# Design review: a nanobody against archaeal YciH

## The starting design and how it sat

The target was the archaeal stress response translation initiation inhibitor YciH, and the binder was a nanobody of 125 residues. All structures and outcomes described here were computed, and none was measured.

Target sequence: MEMRRFGKPTTVVEGLKMSERDLHELARKMKKGLAAGGTVKDGIILLQGDHRENAAKILVESGFSQGSIEIL

Starting nanobody sequence: EVQLVESGGGLVQAGGSLRLFCAASGFSFSDYSMAWLRQAPGKRREWVAYINTGGATLYADSVRDRFTISRDNAKNTVSLQMNSLKPEDTAIYFCAARAKRTGYYVVLLDYFDHWGQGTQVTVSS

Backbone model:
């Protein structure tokens, strides 16, 4: 039996040191690439669903070093 | 040892206010993101408010204009000011902490390393 989720998960991407404009552009890329809803609030990207692995992949594809990315 | 101890809960009439406090010890408080979550009877635990190490805040839509999270790194406390309380705010409220990581990180919003035992808030109609 597949595990049943308790509540709707939300993925949070933090630690990004970029302009508000660039952050929104990154969030738009993630939302499109993951087919997920999401928003940016106070320097934090929020994505509806558990997209931790794939969001990290998008960070790497966007030029972030994988060694600087932690998935929790 | 890590301890998170909530206080300030109680019984209040709808429309009233309460301020919850969470006293933290056993870790370097300024290096932790803090949050309040709540669990009503028969429902899943839900996040309510979040404050990271830099002071950025997030709120659940159901509480955004009524609740305010704040932290005092000198006193190792996080608080939740709850205004305009409604019966649906009735729940056990938990303080939670998550260690800051170096670099960039991706996490579930309700993932925390440490949890308090909770304080009951009851809002009567």
């Amino acid at each position: 039996m597949e595990m049943r989720r308790f509540g709707k998960p939300t993925t949070v991407v933090e630690g990004l040191k970029m302009s508000e404009r660039d952050l929104h552009e990154l969030a738009r890329k993630m939302k499109k690439g993951l087919a997920a809803g999401g928003t940016v609030k106070d320097g934090i990207i929020l994505l509806q669903g558990d997209h931790r692995e794939n969001a990290a992949k998008i960070l790497v594809e966007s030029g972030f070093s994988q060694g600087s990315i932690e998935i929790l | 040892e890590v301890q998170l101890v909530e206080s300030g809960g109680g019984l209040v009439q709808a429309g009233g206010s309460l301020r919850l406090f969470c006293a933290a010890s056993g870790f370097s408080f300024s290096d932790y993101s803090m949050a309040w979550l709540r669990q009503a009877p028969g429902k899943r635990r839900e996040w309510v408010a979040y404050i990271n190490t830099g002071g950025a805040t997030l709120y659940a839509d159901s509480v955004r204009d009524r609740f305010t999270i704040s932290r005092d790194n000198a006193k190792n406390t996080v608080s939740l000011q709850m205004n305009s309380l409604k019966p649906e705010d009735t729940a056990i409220y938990f303080c939670a902490a998550r260690a800051k990581r170096t670099g960039y990180y991706v996490v579930l919003l309700d993932y925390f390393d440490h949890w308090g035992q909770g304080t009951q808030v009851t809002v009567s109609s």

Residues are numbered sequentially along each chain, without an antibody numbering scheme.

In the starting model, CDR3 ran between two target strands like an added strand of the sheet. Binder Y105, V107 and L109 formed backbone hydrogen bonds with target E14, V12 and T10, respectively. On the other side, binder Y104 and V106 paired with the backbone of target S68, E70 and L72. Binder R98 formed a salt bridge with target E14, as did binder R101 with target E70.

In CDR2, Y50 hydrogen-bonded to target E14, A56 rested against target D42, and L58 lay across target K41, I44 and L46. Framework residue R44 touched target F6.

## CDR1 and the entry to the CDR3 strand

Trial 1 made S28T in CDR1, and the design ranked about level with the start. Neither serine nor threonine kept up any contact with the target, so the added methyl group presumably had nothing to act on. The starting design remained the current lead.

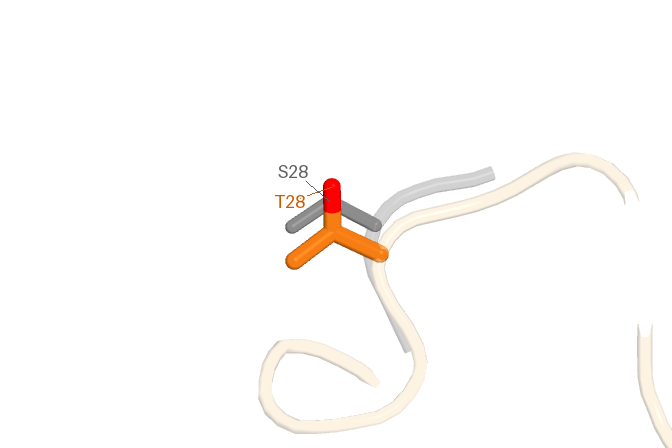
S28T, with the old side chain in gray and the new one in orange; target residues, blue in the close-ups, are too distant to be drawn here. In every panel, a dashed line is a polar contact in that particular model; the text follows the consensus of the predictions, so the two can differ.

Trial 2, Y104I in CDR3, ranked far higher and became the current lead. The tyrosine had lain against target G15, L16, F64 and S68. Isoleucine kept L16 and F64, traded the packing against G15 and S68 for target I69, and preserved the backbone bonds to target S68 and E70. A backbone bond also appeared between binder R45 and target G7. Target L16, F64 and I69 form a hydrophobic cluster, which probably accommodated a compact aliphatic side chain better than a long ring with a polar tip.

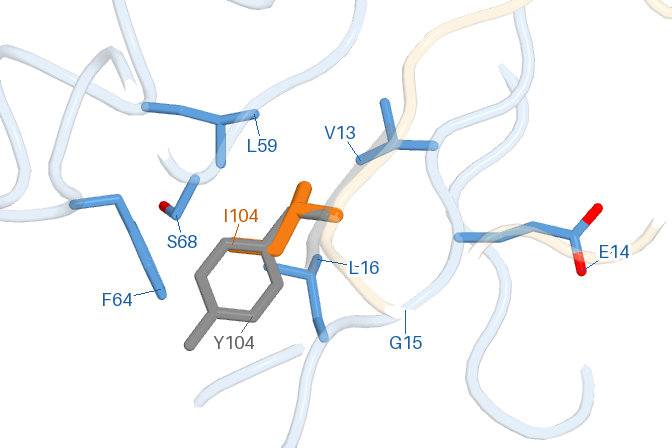
Y104I among target residues including G15, L16, L59, F64 and S68.

In trial 3, the neighboring substitution G103A ranked far lower than the current lead. Glycine had only grazed target E14, G15 and S68, and alanine added no more than a brush with target L16. Elsewhere, hydrogen bonds were lost from binder R45, N52 and T57 to target G7, E14 and K41, respectively. Such scattered losses suggest that even a methyl group here changed how the binder was seated.

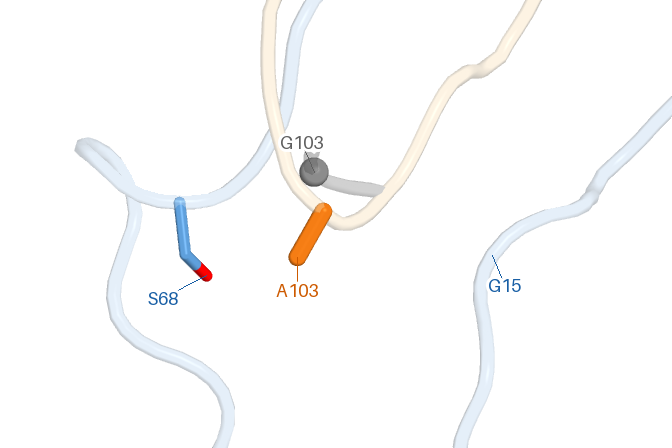
G103A beside target G15 and S68.

Trial 4 placed G103Y at the same site and also ranked far lower. The complex could not be modelled reliably, so no contacts can be assigned to the tyrosine. Taken with the alanine result, this suggests that the position needed either glycine's small size or the backbone angles it allows. G103 was retained.

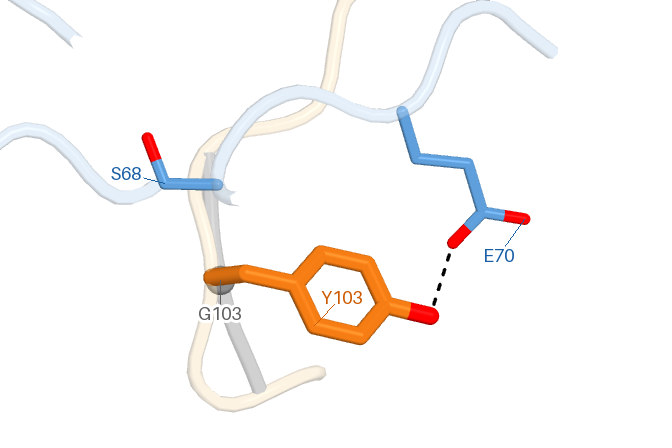
G103Y shown with target S68 and E70.

## CDR2 and the middle of the CDR3 strand

With N52S in CDR2, trial 5 ranked lower. In the current lead, the asparagine hydrogen-bonded to target E14, whereas serine found no lasting partner, probably because it was too short to reach that carboxylate. Binder Y50 also stopped packing against E14, and the framework contacts from R44 and R45 to target F6 and G7 disappeared.

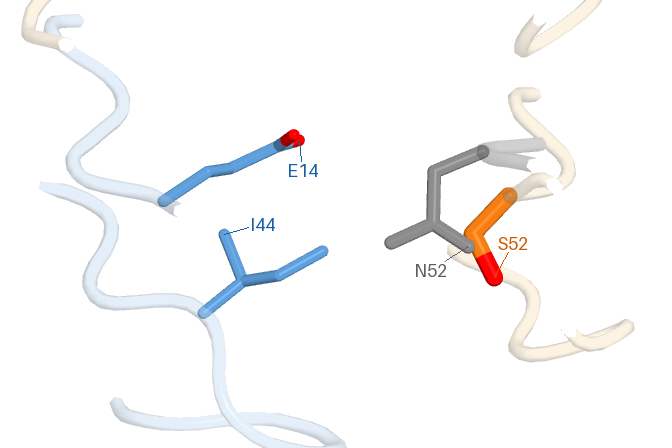
N52S near target E14 and I44.

Trial 6 introduced V106I in CDR3, which left the ranking essentially unchanged. Isoleucine kept valine's contacts with target V13 and R52 and its backbone bonds to target E70 and L72. It also reached target A55, A56 and I69, while binder R45 lost its bond to target G7. The site evidently had room for another carbon, but the extra packing brought no net predicted benefit, and valine stayed.

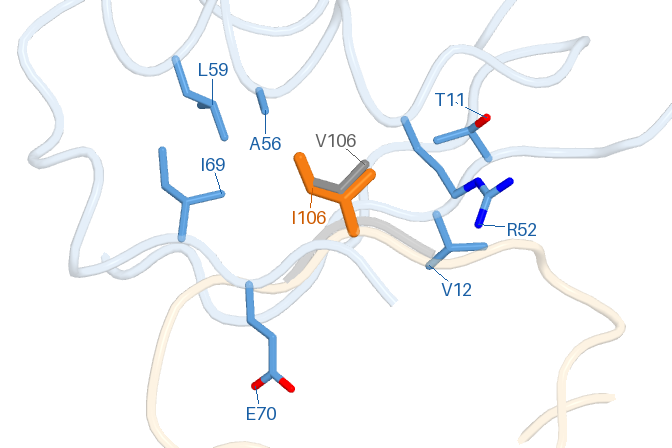
V106I surrounded by target residues including R52, A56, L59 and I69.

One position along, V107L ranked lower in trial 7. Leucine preserved the backbone bond to target V12 and the contact with target L72, and it added packing against V12. The losses lay in CDR2: Y50 packing and the N52 hydrogen bond at target E14, and the T57 backbone bond to target K41. The local contacts did not explain the drop, which may have come from that indirect disturbance.

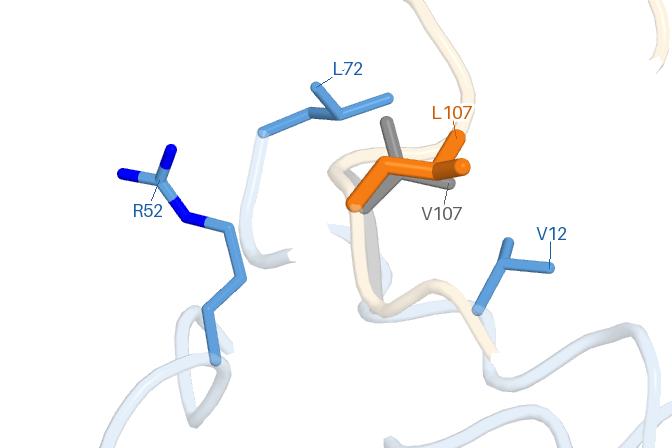
V107L with target V12, R52 and L72.

Trial 8 made A56F in the binder's CDR2, and the result ranked lower. Alanine had touched only target D42, while the ring spread over target K41 and I44 as well. Binder V107 gained packing against target V12, but Y50 packing and the N52 bond at target E14 were lost, along with the bond from binder R45 to target G7. A bulky group against this charged loop may have pushed CDR2 out of place.

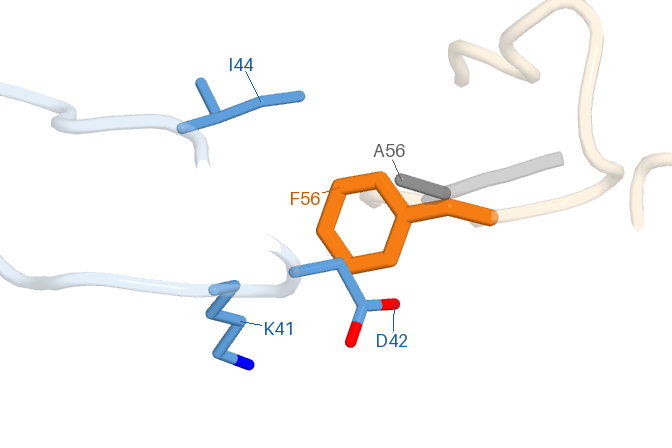
Binder A56F next to target K41, D42 and I44.

Y50L, also in CDR2, ranked lower in trial 9. Tyrosine had both leaned on target E14 and hydrogen-bonded to it. Leucine, which is shorter and has no hydroxyl, made no persistent target contact. Binder N52 and T57 also lost their bonds to target E14 and K41, although binder V107 again gained packing against target V12. The likely cost was a thinner set of polar partners around E14. The current lead still carried Y104I alone.

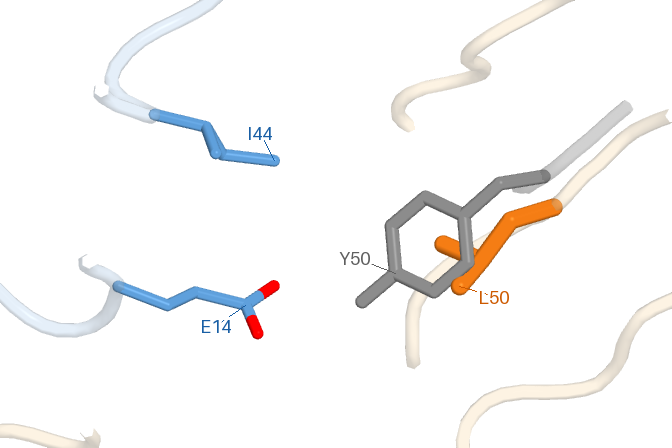
Y50L shown with target E14 and I44.

Trial 10 made Y105N in CDR3 and ranked higher, so Y104I+Y105N became the current lead. Asparagine kept the backbone bond to target E14 but gave up tyrosine's additional hydrogen bond to it and the packing against target E14 and E70. Binder R101 lost its salt bridge to target E70, and binder V106 gained a contact with target I71. These changes, mostly losses, do not readily explain the gain. One possibility is that removing a large ring from between the glutamates let the strand settle more comfortably.

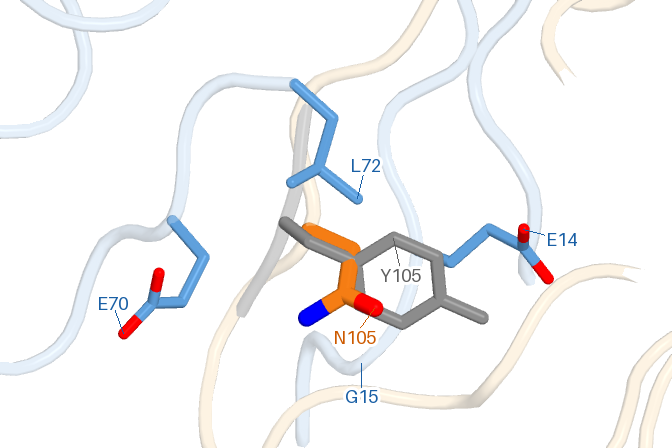
Y105N among target E14, G15, E70 and L72.

Trial 11 repeated N52S on the new current lead, and again it ranked lower. This time serine found a hydrogen bond to target D42 in place of asparagine's bond to target E14. Binder R45 lost its contacts with target F6 and G7, and binder L58 came away from target I44. Since both backgrounds gave the same outcome, the bond to E14 appears to have mattered in a way that a bond to another acid could not replace.

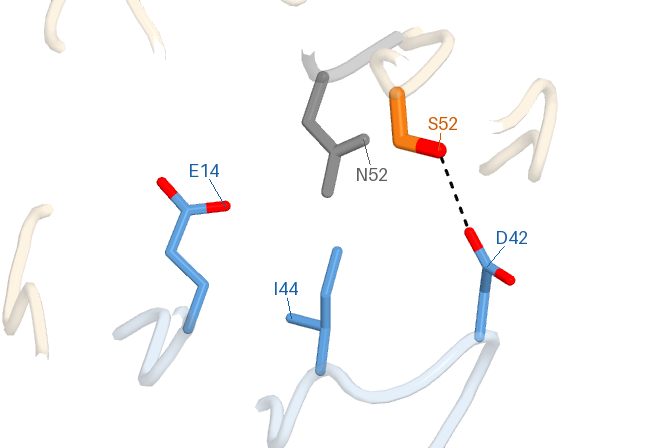
N52S with target E14, D42 and I44.

In trial 12, V107F in CDR3 ranked on a par with the current lead and was not carried forward. Phenylalanine retained the backbone bond to target V12 and the packing against target V12 and L72, and it also reached target E14. Binder V106 lost its contact with target I71. Because this larger residue was tolerated, size alone cannot explain the leucine result. Shape may have mattered, as the flat ring left the CDR2 contacts intact.

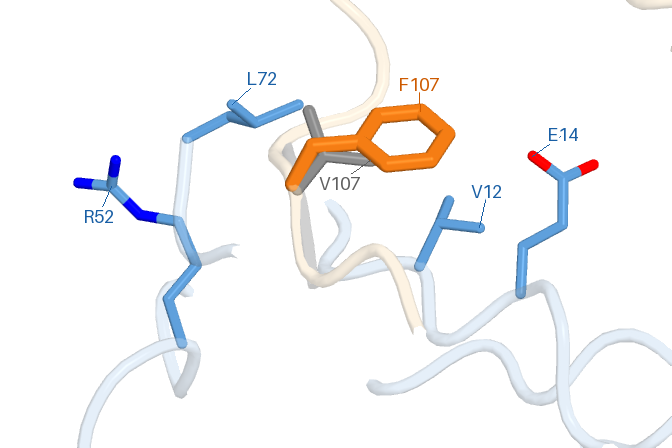
V107F beside target V12, E14, R52 and L72.

## The target's last strand and the surface around its K41

Trial 13, R101W in CDR3, ranked lower. Tryptophan lay against target E70 and L72 just as arginine had, and the only contact lost was the distant bond from binder R45 to target G7. The salt bridge to E70 was already absent from the current lead, so its loss was not the cause. A positive charge near that glutamate may still have helped at longer range.

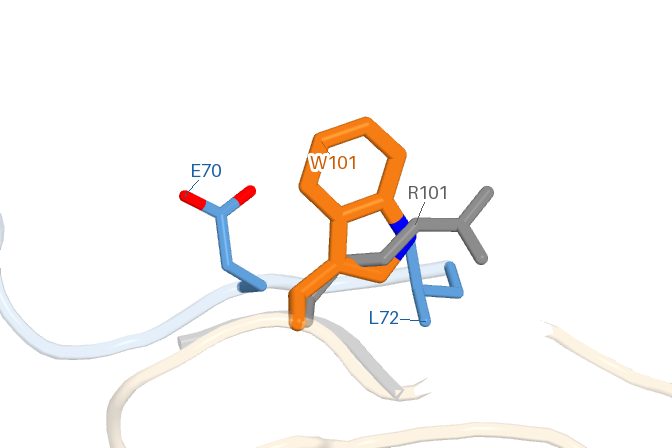
R101W against target E70 and L72.

The ranking held about steady with T57N, the CDR2 substitution in trial 14. Threonine only skimmed target K41 and D42 in the current lead, whereas asparagine hydrogen-bonded to K41 through its backbone and side chain. Bonds to a flexible surface lysine compete with water, which may be why they brought no clear advantage. The substitution was not kept.

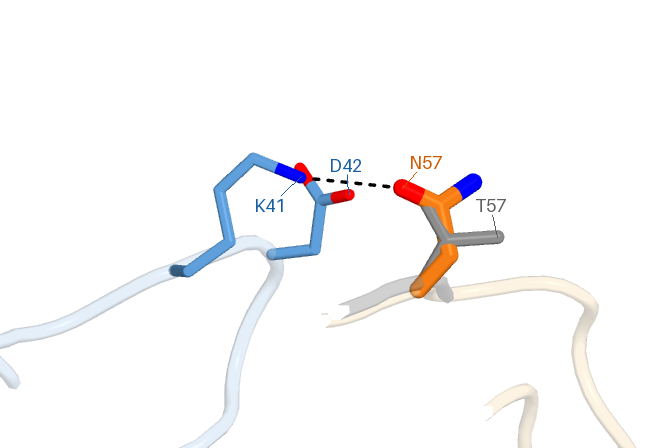
T57N near target K41 and D42.

Trial 15 tried T57Q, which likewise ranked about the same. Glutamine, like threonine, made only glancing contact with target K41 and D42. The position thus seemed indifferent among these polar side chains, whether or not they formed hydrogen bonds, and threonine remained.

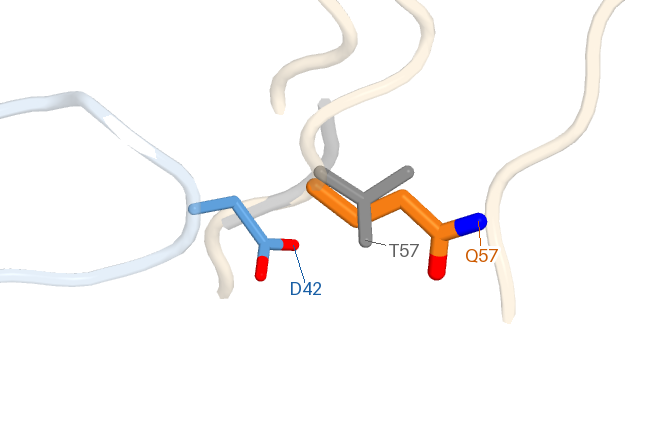
T57Q shown with target D42.

In trial 16, L58G at the next CDR2 position ranked far lower. Leucine had covered target K41, I44 and L46, and glycine left just a faint contact with K41. Binder Y50 lost its hydrogen bond to target E14, and binder R45 lost its hold on target F6 and G7. Removing the side chain probably uncovered a hydrophobic patch and loosened an anchor that helped orient the whole nanobody.

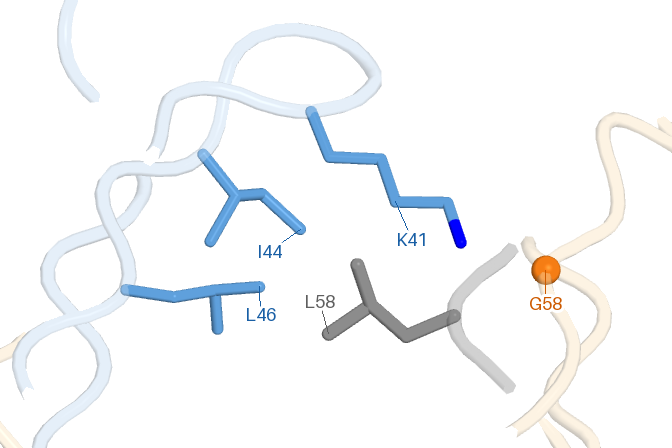
L58G over target K41, I44 and L46.

## The flanks of the CDR3 strand

Trial 17 restored the original tyrosine with I104Y and ranked far lower. The backbone bonds to target S68 and E70 survived, as did the contacts with target L16 and F64, but the side chain left target I69 and returned to G15 and S68. The bond from binder R45 to target G7 vanished too. This mirrored trial 2 and showed that the predicted preference for isoleucine held with either tyrosine or asparagine at binder position 105.

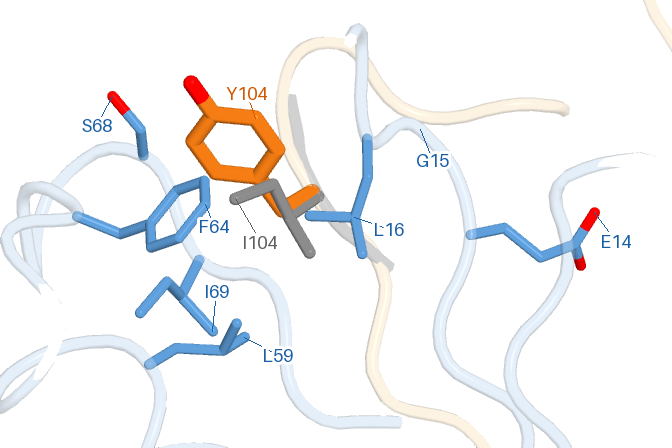
I104Y among target residues including G15, L16, F64, S68 and I69.

L109P, at the other end of the strand, ranked far lower in trial 18. Proline still touched target T10 and V12, but it has no amide hydrogen to donate, and the backbone bond to T10 was gone. Binder R45 separated from target F6 and G7, and binder V106 from target I71. New contacts from binder E46 to target F6 and binder L58 to target V12 did not compensate. Interrupted strand pairing is the most plausible cause.

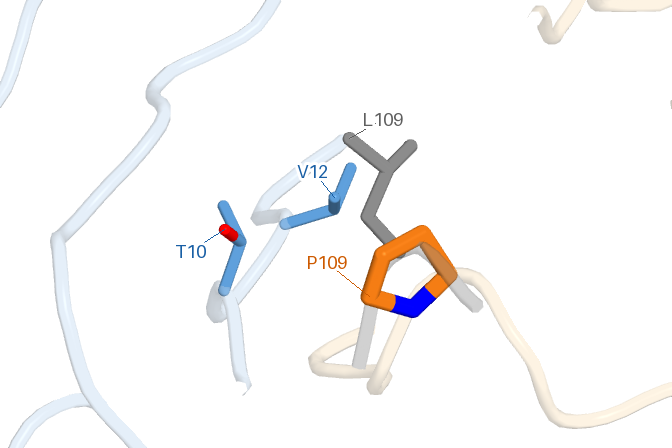
L109P beside target T10 and V12.

Trial 19 made R101T in CDR3, and it ranked lower. The shorter threonine kept contact with target E70 but no longer reached target L72. Binder R45 lost its bond to target G7, and binder W115 its contact with target F6. Tryptophan had reached L72 and still ranked lower, so reach alone cannot account for both results. The loss of arginine's charge or flexibility would fit both.

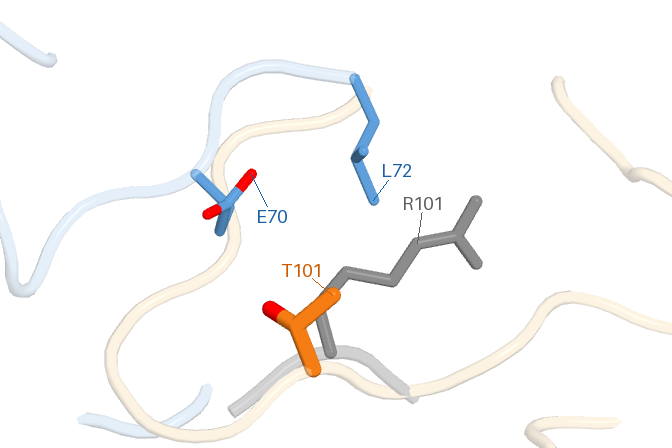
R101T with target E70 and L72.

## The complete interface

The best design overall was Y104I+Y105N, which ranked far higher than the start.

Final nanobody sequence: EVQLVESGGGLVQAGGSLRLFCAASGFSFSDYSMAWLRQAPGKRREWVAYINTGGATLYADSVRDRFTISRDNAKNTVSLQMNSLKPEDTAIYFCAARAKRTGINVVLLDYFDHWGQGTQVTVSS

Its interface was predicted with moderate confidence. CDR3 still paired with the target strands on either side, and CDR2 covered the surface from target E14 to K41, I44 and L46. Binder L108 rested against target D50 and R52. Framework residues L37, R44, R45 and W115, together with D110 of CDR3, gathered around target F6, while binder D110 and Y111 engaged target R4.

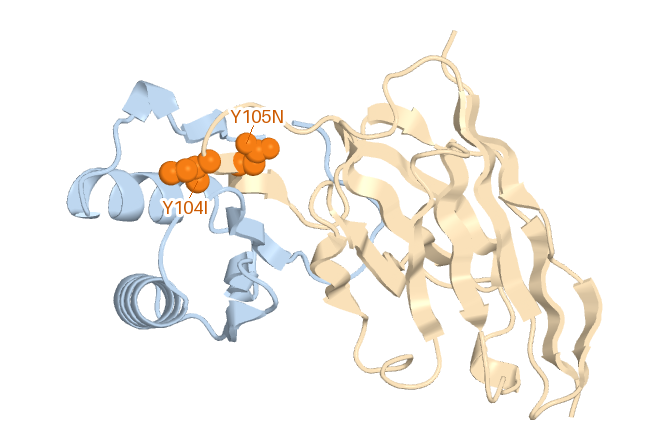
The whole final complex, with the target in pale blue, the binder in pale orange and the side chains changed by Y104I+Y105N as orange spheres.

## What this target wants from a binder

The predictions favor a CDR3 whose backbone, from position 104 to 109, pairs with target T10, V12 and E14 on one side and S68, E70 and L72 on the other. Glycine is preferred just ahead of it, at 103. The largest gain came from isoleucine at 104, a compact hydrophobic side chain facing target L16, F64 and I69. Asparagine is favored over tyrosine at 105, for less certain reasons.

Around that strand, the predictions favor binder Y50 and N52 as hydrogen-bond donors to target E14, leucine at 58 to cover target I44 and L46, a small residue at 56, and arginine at 101 near target E70. Binder R98 and the framework residues around target F6 also took part in the modelled interface, but were never varied.

The substitutions to avoid are those that add a side chain at binder position 103, return tyrosine to 104, strip the side chain from 58 or put proline at 109. Shortening the donors to target E14, replacing binder R101, A56F and V107L carried smaller but clear penalties. S28T, T57N, T57Q, V106I and V107F were each tolerated without benefit. Extra contacts alone did not improve predicted binding, and the predictions instead favor side chains that fit while leaving the strand pairing and the CDR2 contacts in place.